# Nanobody mutations against mannose-6-phosphate isomerase

Target, an archaeal mannose-6-phosphate isomerase: MRVNDVRVVDKPWGREVWWAFEGEYAAKVLEVKKGFRLSLQYHRKKKETMYVLSGSMLLSADGKDYEVAEGESVTILPGVKHRIKALTDLKVLEASTPELDDVVRVEDDYGRK

Starting nanobody, numbered sequentially along the chain: QVQLVESGGALVQPGGSLRLSCAASGFTSGISVYRWYRQAPGKEREWVAGIDVATGATSYEDSVKGRFTISRDDARNTVYLQMNSLKPEDTAVYYCAASVRQGGPGLIASVYWGQGTQVTVSS

Structure prediction before any mutation:
Amino acid sequence: MRVNDVRVVDKPWGREVWWAFEGEYAAKVLEVKKGFRLSLQYHRKKKETMYVLSGSMLLSADGKDYEVAEGESVTILPGVKHRIKALTDLKVLEASTPELDDVVRVEDDYGRK
Amino acid sequence: QVQLVESGGALVQPGGSLRLSCAASGFTSGISVYRWYRQAPGKEREWVAGIDVATGATSYEDSVKGRFTISRDDARNTVYLQMNSLKPEDTAVYYCAASVRQGGPGLIASVYWGQGTQVTVSS
Repeated sequence: MRVNDVRVVDKPWGREVWWAFEGEYAAKVLEVKKGFRLSLQYHRKKKETMYVLSGSMLLSADGKDYEVAEGESVTILPGVKHRIKALTDLKVLEASTPELDDVVRVEDDYGRK
Repeated sequence: QVQLVESGGALVQPGGSLRLSCAASGFTSGISVYRWYRQAPGKEREWVAGIDVATGATSYEDSVKGRFTISRDDARNTVYLQMNSLKPEDTAVYYCAASVRQGGPGLIASVYWGQGTQVTVSS
């Protein structure tokens, strides 16, 4: 048994809580303030599943829009351009493959490329 | 094919009123939620109001509470936005959106958009 350090990473839109980082998988909680959106982005190799813990979000993926609400789950495959926007104060559990630096930002409201 | 058509956008003076309509057609699966969004020039589209079809529950962005009312007519498959006490900052293209849980991938809702209707509040 190993006790993990939980990291909190501040973001322009809220914060991430990084609670698992293993060679086989990674997991975060995303806390997004109502009305804020993340970058439009894709991953080259990273596969991720998002589960809404509380609130709801607008998910844009491959040119289509979806509402994802509390208790619902969506998997983003590598290569899929996606963006989330908080419709309410939002908490999302993200489980993924371990490629944590695998982000290509297409559009970003906060000056990051 | 599914379609949402907004109407009722106009030029009005500050303090005036407008009623927007959004007519839904072609939805074989039931719409679960209607929402109004708006997009001012140079800004991103933002949520304004919503109505849950099953419960009739409504919700509003803080800046429009008490001034805007969302409502629905089941018989006509139409949702309305009554806008009172209009301000210049309400100037935007207003979009109707419909969330459909049974017509989208998995259990999440697909969102369909209308074309938008222009509201201009200017003296």

All structures were predicted, and the binding outcomes were computed from them rather than measured.

## Arginine 101 to alanine

The binder's Arg101, in CDR3, formed a salt bridge with target Glu72. The alanine mutant looked like a step backward in the predictions and was not kept. It could not be placed reliably on the target, probably because alanine had no charge to pair with Glu72.

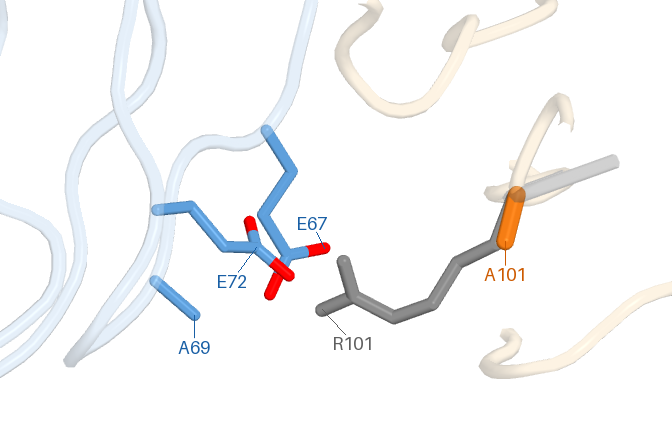
Arginine 101 to alanine, overlaid on the earlier pose, with the old side chain gray, the new one orange, and target Glu67, Ala69 and Glu72 blue. In every panel, a dashed line is a polar contact in that particular model; a bond that most other predictions lack is treated as absent in the text.

## Serine 110 to arginine

Ser110 in CDR3 only grazed target Asp65 and Tyr66. Predicted binding after the mutation to arginine was stronger, and this became the best design so far. Arg110 lay against target Lys64 and Tyr66, while binder Trp47 lost its contact with target Lys34. Packing by the long side chain may have outweighed the nearby like charge of Lys64.

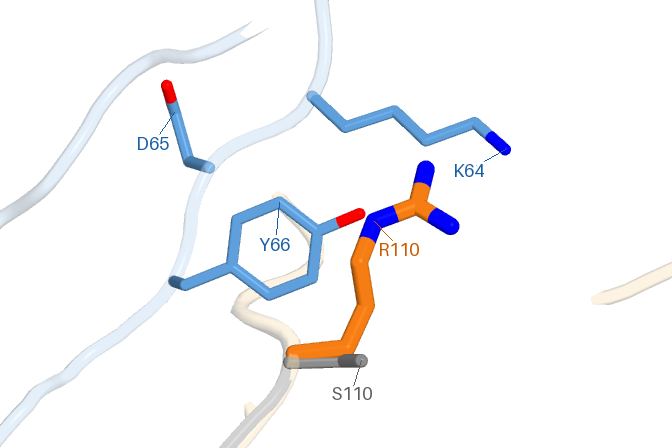
Serine 110 to arginine, with target Lys64, Asp65 and Tyr66.

## Isoleucine 108 to valine, arginine 110 to proline

In CDR3, Ile108 rested on target Tyr66 and Val68, and Arg110 on Lys64 and Tyr66. Relative to the best design so far, this pair made a far poorer predicted binder and was dropped. No dependable pose emerged. Proline may have distorted the backbone between binder Ala109 and Val111, both hydrogen-bonded to a target strand, but it was not tested alone.

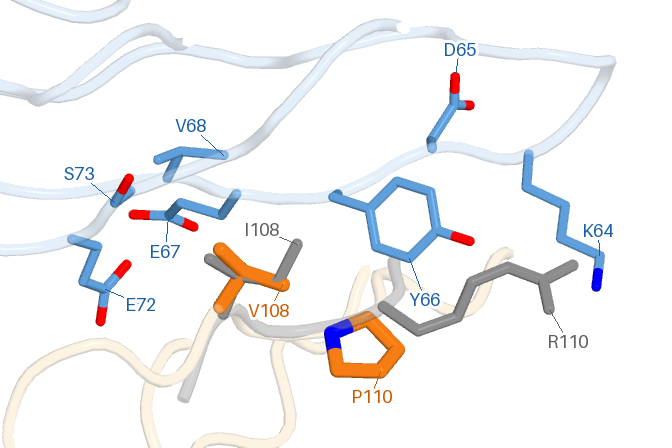
Isoleucine 108 to valine and arginine 110 to proline, with target Lys64, Tyr66 and Val68.

## Leucine 107 to glycine, isoleucine 108 to valine

Leu107 in CDR3 brushed target Glu72, while its neighbor Ile108 covered target Tyr66 and Val68. The double mutant looked like a wash in the model and was not carried forward. Gly107 remained marginal, and Val108 packed against target Val68 and Glu72 instead. A smaller branched hydrophobic residue apparently sufficed here, at least beside glycine.

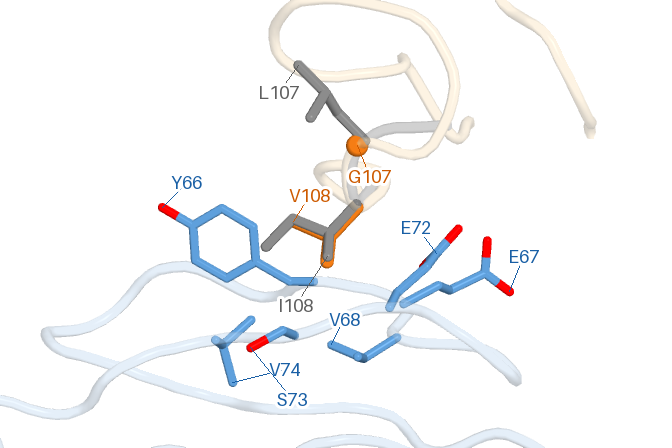
Leucine 107 to glycine and isoleucine 108 to valine, with target Tyr66, Val68 and Glu72.

## Arginine 35 to tyrosine, arginine 110 to threonine

Arg35 in CDR1 made a salt bridge to target Glu67, and binder Arg110 leaned on target Lys64 and Tyr66. Computed binding after these mutations was weaker, so both arginines stayed. Tyr35 packed against Glu67 and hydrogen-bonded to it, while Thr110 scarcely reached target Asp65 and Tyr66. The lost charge pair, the lost packing at 110, or both could have been responsible.

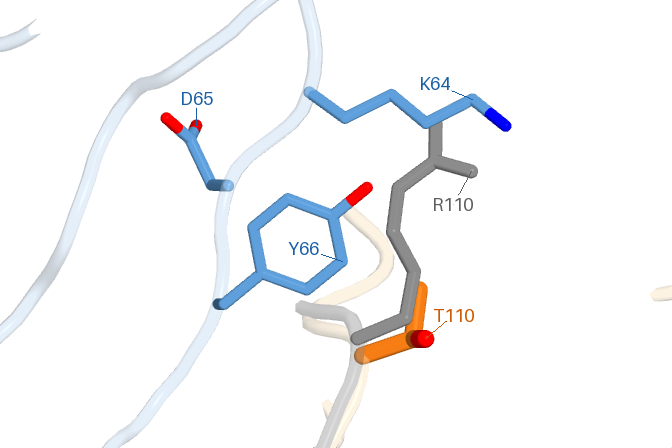
Arginine 110 to threonine, with target Lys64, Asp65 and Tyr66.

## Isoleucine 108 to histidine, arginine 110 to tryptophan

Binder Ile108 and Arg110 both touched target Tyr66, and also Val68 and Lys64 respectively. Against the best design so far, the two rings made the nanobody a much poorer binder in the predictions, and neither was kept. Its position on the target was uncertain. Histidine may have been too polar, or tryptophan too bulky, for this patch.

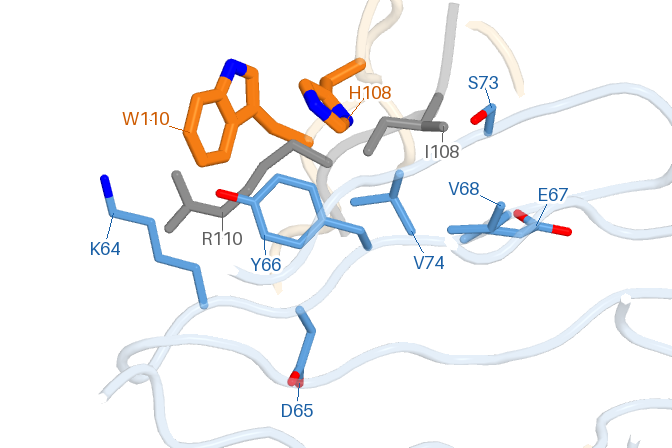
Isoleucine 108 to histidine and arginine 110 to tryptophan, overlaid on the earlier pose, with target Lys64, Tyr66 and Val68.

## Arginine 35 to leucine, arginine 110 to leucine

Binder Arg35 paired with target Glu67, and binder Arg110 lay along target Lys64 and Tyr66. The double leucine mutant looked like a large step backward in the model and was discarded. It gave no trustworthy complex. Leucine could offer Glu67 neither a charge nor a side-chain hydrogen bond, a plausible cost that could not be separated from the mutation at 110.

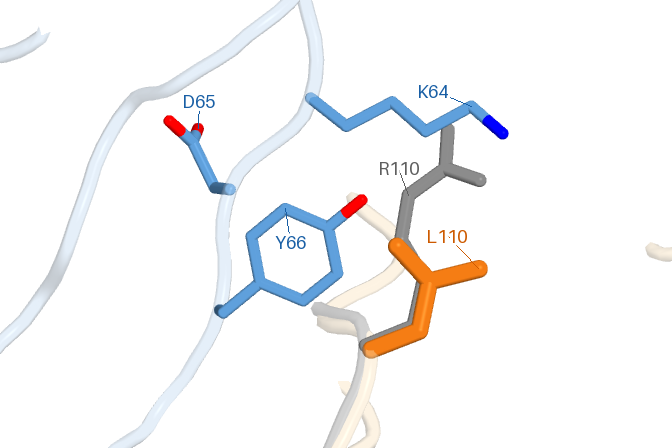
Arginine 110 to leucine, with target Lys64, Asp65 and Tyr66.

## Isoleucine 108 to asparagine

This candidate changed only binder Ile108, which sat against target Tyr66 and Val68. Predicted binding with asparagine was far weaker, and isoleucine stayed. There was no reliable pose to inspect. Because the two residues are broadly similar in size, the result suggested that this patch needed a nonpolar partner, with a polar amide being costly to bury there.

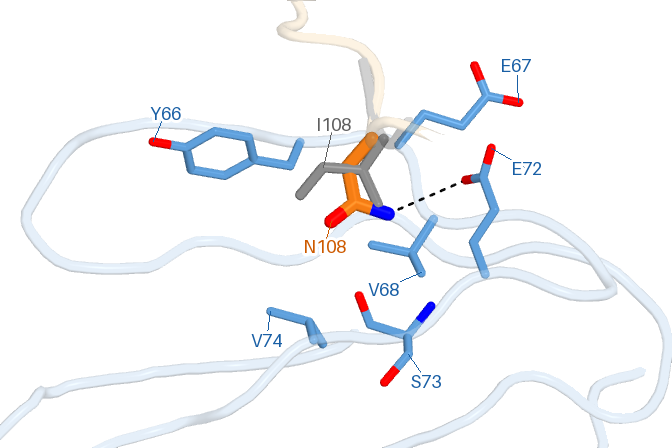
Isoleucine 108 to asparagine, with target Tyr66, Val68 and Val74.

## Arginine 35 to glutamate, glycine 106 to serine

Binder Arg35 held its salt bridge to target Glu67, while Gly106 in CDR3 hardly met target Glu72. Compared with the best design so far, these mutations produced a far poorer predicted binder, which was set aside. The model found no convincing placement. Repulsion between the new glutamate and Glu67 seemed a likely cause, although the serine may have contributed.

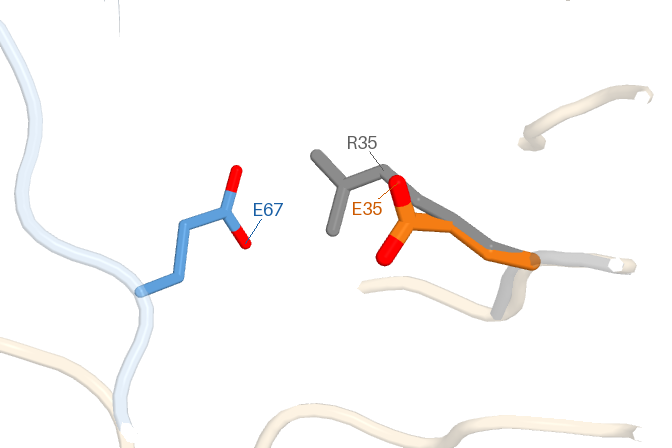
Arginine 35 to glutamate, overlaid on the earlier pose, with target Glu67.

## Isoleucine 108 to phenylalanine, valine 111 to serine

Binder Ile108 contacted target Tyr66 and Val68. Val111, also in CDR3, nestled against target Leu58, Asp65, Tyr66 and Glu67 and shared a backbone hydrogen bond with Asp65. Frankly, this mutant looked like a major setback in the predictions, and it was dropped. Its binding mode was unresolved. Phenylalanine may have crowded the strand, or serine may have given up needed nonpolar packing.

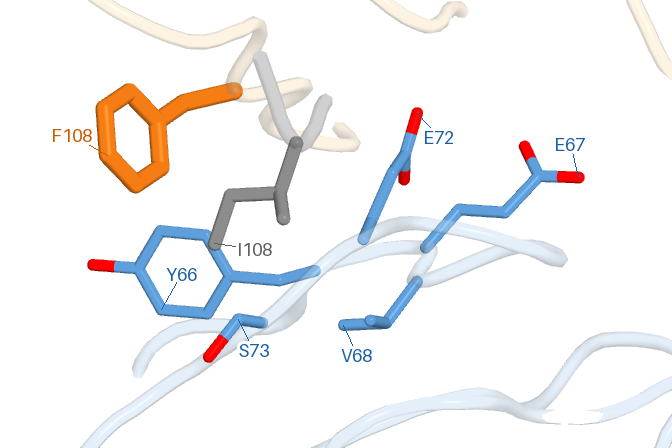
Isoleucine 108 to phenylalanine, overlaid on the earlier pose, with target Tyr66 and Val68.

## Glycine 106 to lysine, arginine 110 to aspartate

Binder Gly106 skimmed target Glu72, and binder Arg110 packed against target Lys64 and Tyr66. Modelled binding after the two mutations was about the same, so neither was adopted. Lys106 found no lasting contact, and Asp110 only grazed target Asp65 and Tyr66. In the framework, Trp47 gained packing with target Leu87, and Glu44 lost its salt bridge to target Lys85. Removing the like charge near Lys64 may have offset the lost packing at 110.

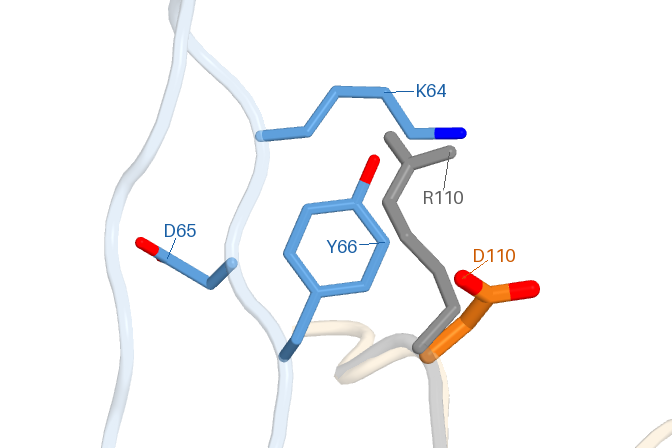
Arginine 110 to aspartate, with target Lys64, Asp65 and Tyr66.

## Tyrosine 34 to methionine, serine 99 to alanine

Tyr34 in CDR1 had no consistent target contact, whereas Ser99 in CDR3 hydrogen-bonded to target Glu67. Relative to the best design so far, this candidate was predicted to be a roughly equivalent binder and was not kept. Met34 likewise made no steady contact, and Ala99 just brushed Glu67. The serine's hydrogen bond seemed dispensable in this combination.

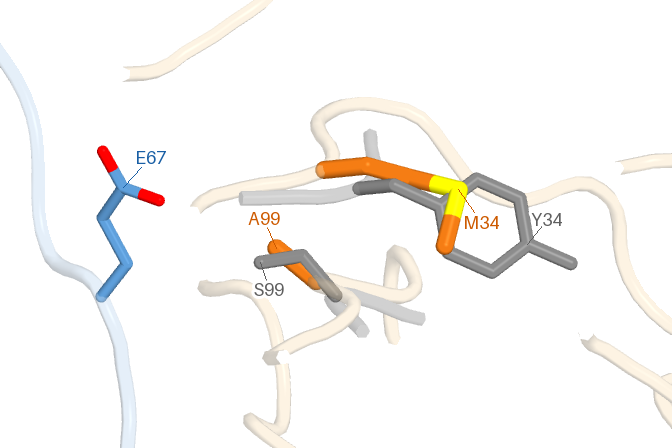
Tyrosine 34 to methionine and serine 99 to alanine, with target Glu67.

## Glycine 106 to arginine, leucine 107 to threonine

The CDR3 neighbors Gly106 and Leu107 each made only glancing contact with target Glu72. The double mutant looked like a large improvement in the predictions and became the best design so far. Arg106 and Thr107 still hardly touched Glu72, so their own contacts did not explain the gain. Elsewhere, binder Gln102 now packed against target Tyr66, and binder Ile108 reached target Val74. The pair may have reshaped the loop and seated it more closely.

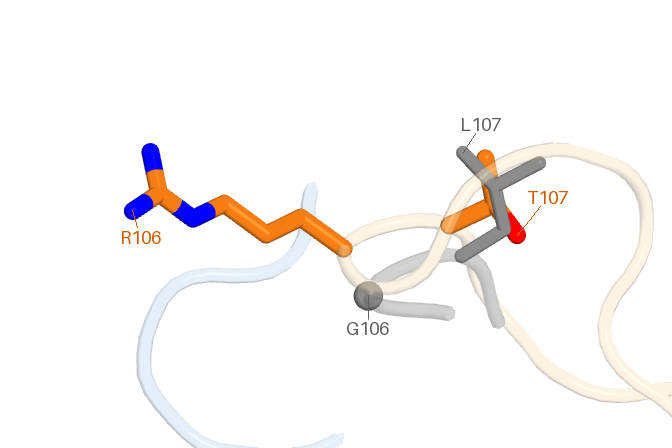
Glycine 106 to arginine and leucine 107 to threonine, with no target residue close enough to draw.

## Serine 32 to arginine, serine 99 to alanine

Ser32 in CDR1 lacked a stable target contact, and binder Ser99 still hydrogen-bonded to target Glu67. Predicted binding after these mutations was stronger, and both were carried forward. Arg32 added a salt bridge to Glu67 alongside that of binder Arg35, while Ala99 packed against the same glutamate. The added charge pair was a plausible reason, since alanine had appeared in a neutral candidate earlier, but neither mutation was tested alone.

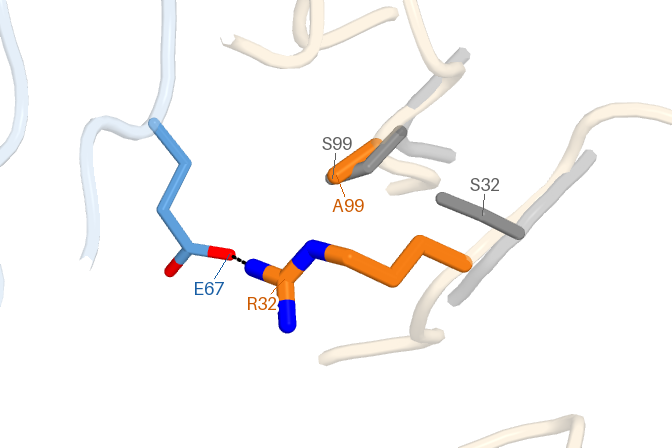
Serine 32 to arginine and serine 99 to alanine, with target Glu67.

## Arginine 106 to leucine, valine 111 to threonine

Binder Arg106 lightly touched target Gly71 and Glu72. Binder Val111 lay against target Asp65, Tyr66 and Glu67, with its backbone bonded to Asp65. Next to the best design so far, the candidate was computed to be a far poorer binder and was dropped. It could not be positioned with confidence. Threonine may have put a hydroxyl where nonpolar packing was needed, or leucine may have unsettled the loop.

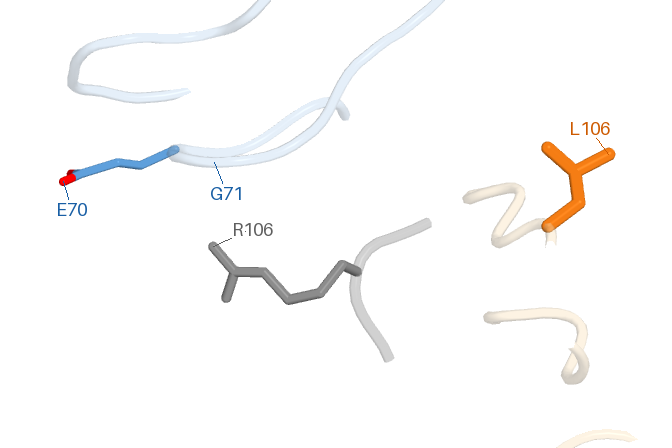
Arginine 106 to leucine, overlaid on the earlier pose, with target Glu70 and Gly71.

## Tyrosine 34 to glutamate, isoleucine 108 to valine

Binder Tyr34 still had no regular partner on the target, while binder Ile108 now spanned target Tyr66, Val68 and Val74. This mutant looked like a step backward in the model and was not kept. Glu34 gained no steady contact, and Val108 retained only Val68. Valine had been tolerated beside Gly107 but may have been too short for the wider patch. A new negative charge among the CDR1 arginines could also have hurt.

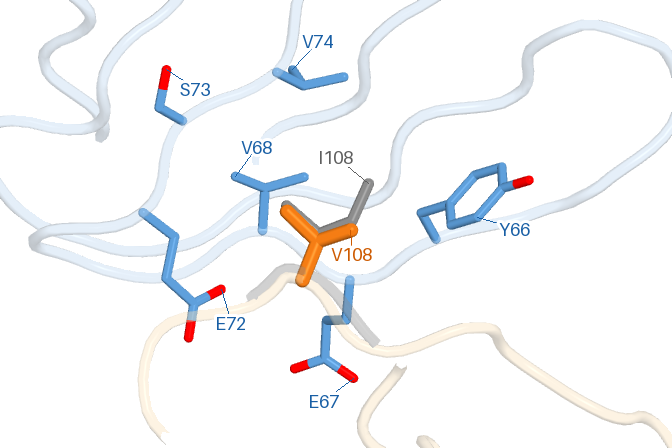
Isoleucine 108 to valine, with target Tyr66, Val68 and Val74.

## The best design overall

The best design combined serine 32 to arginine, serine 99 to alanine, glycine 106 to arginine, leucine 107 to threonine and serine 110 to arginine. It was predicted to bind far better than the start, with a confidently modelled interface.

Final sequence: QVQLVESGGALVQPGGSLRLSCAASGFTSGIRVYRWYRQAPGKEREWVAGIDVATGATSYEDSVKGRFTISRDDARNTVYLQMNSLKPEDTAVYYCAAAVRQGGPRTIARVYWGQGTQVTVSS

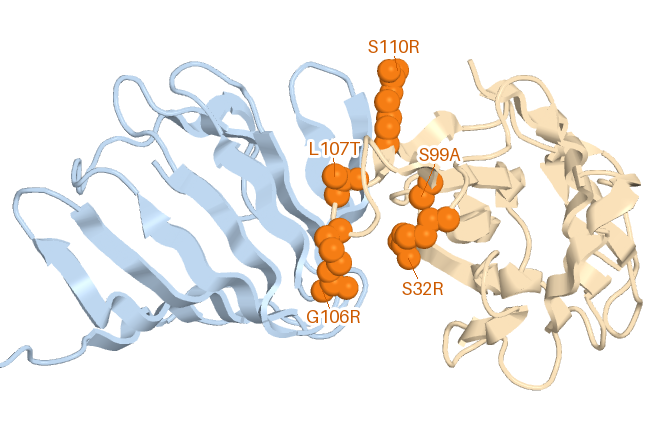
The whole final complex, with the target pale blue, the binder pale orange and the side chains that differ from the start as orange spheres.

## What this target wanted from a binder

The predictions favored a CDR3 lying along the target strand from Lys64 to Val68, with binder Ala109 and Val111 making backbone hydrogen bonds. Branched nonpolar side chains suited binder positions 108 and 111, particularly an isoleucine at 108 covering target Tyr66, Val68 and Val74.

They also favored positive charge facing the target's glutamates: binder Arg32 and Arg35 at Glu67, with a small residue at 99, and binder Arg101 at Glu72. Binder Arg106 and Thr107 helped as a pair, probably indirectly. Arginine beat serine at 110, although aspartate there did about as well as arginine when accompanied by Lys106. In the unmutated framework, Glu44 paired with target Arg37 and Lys85, while Arg45 and Trp113 hydrogen-bonded to target Lys85 and Asp65 respectively.

The clearest mutations to avoid were alanine at binder position 101 and asparagine at 108, each tested alone. The predictions also disfavored every pair that removed Arg35, made 111 polar, placed a ring at 108, or put proline, leucine or tryptophan at 110.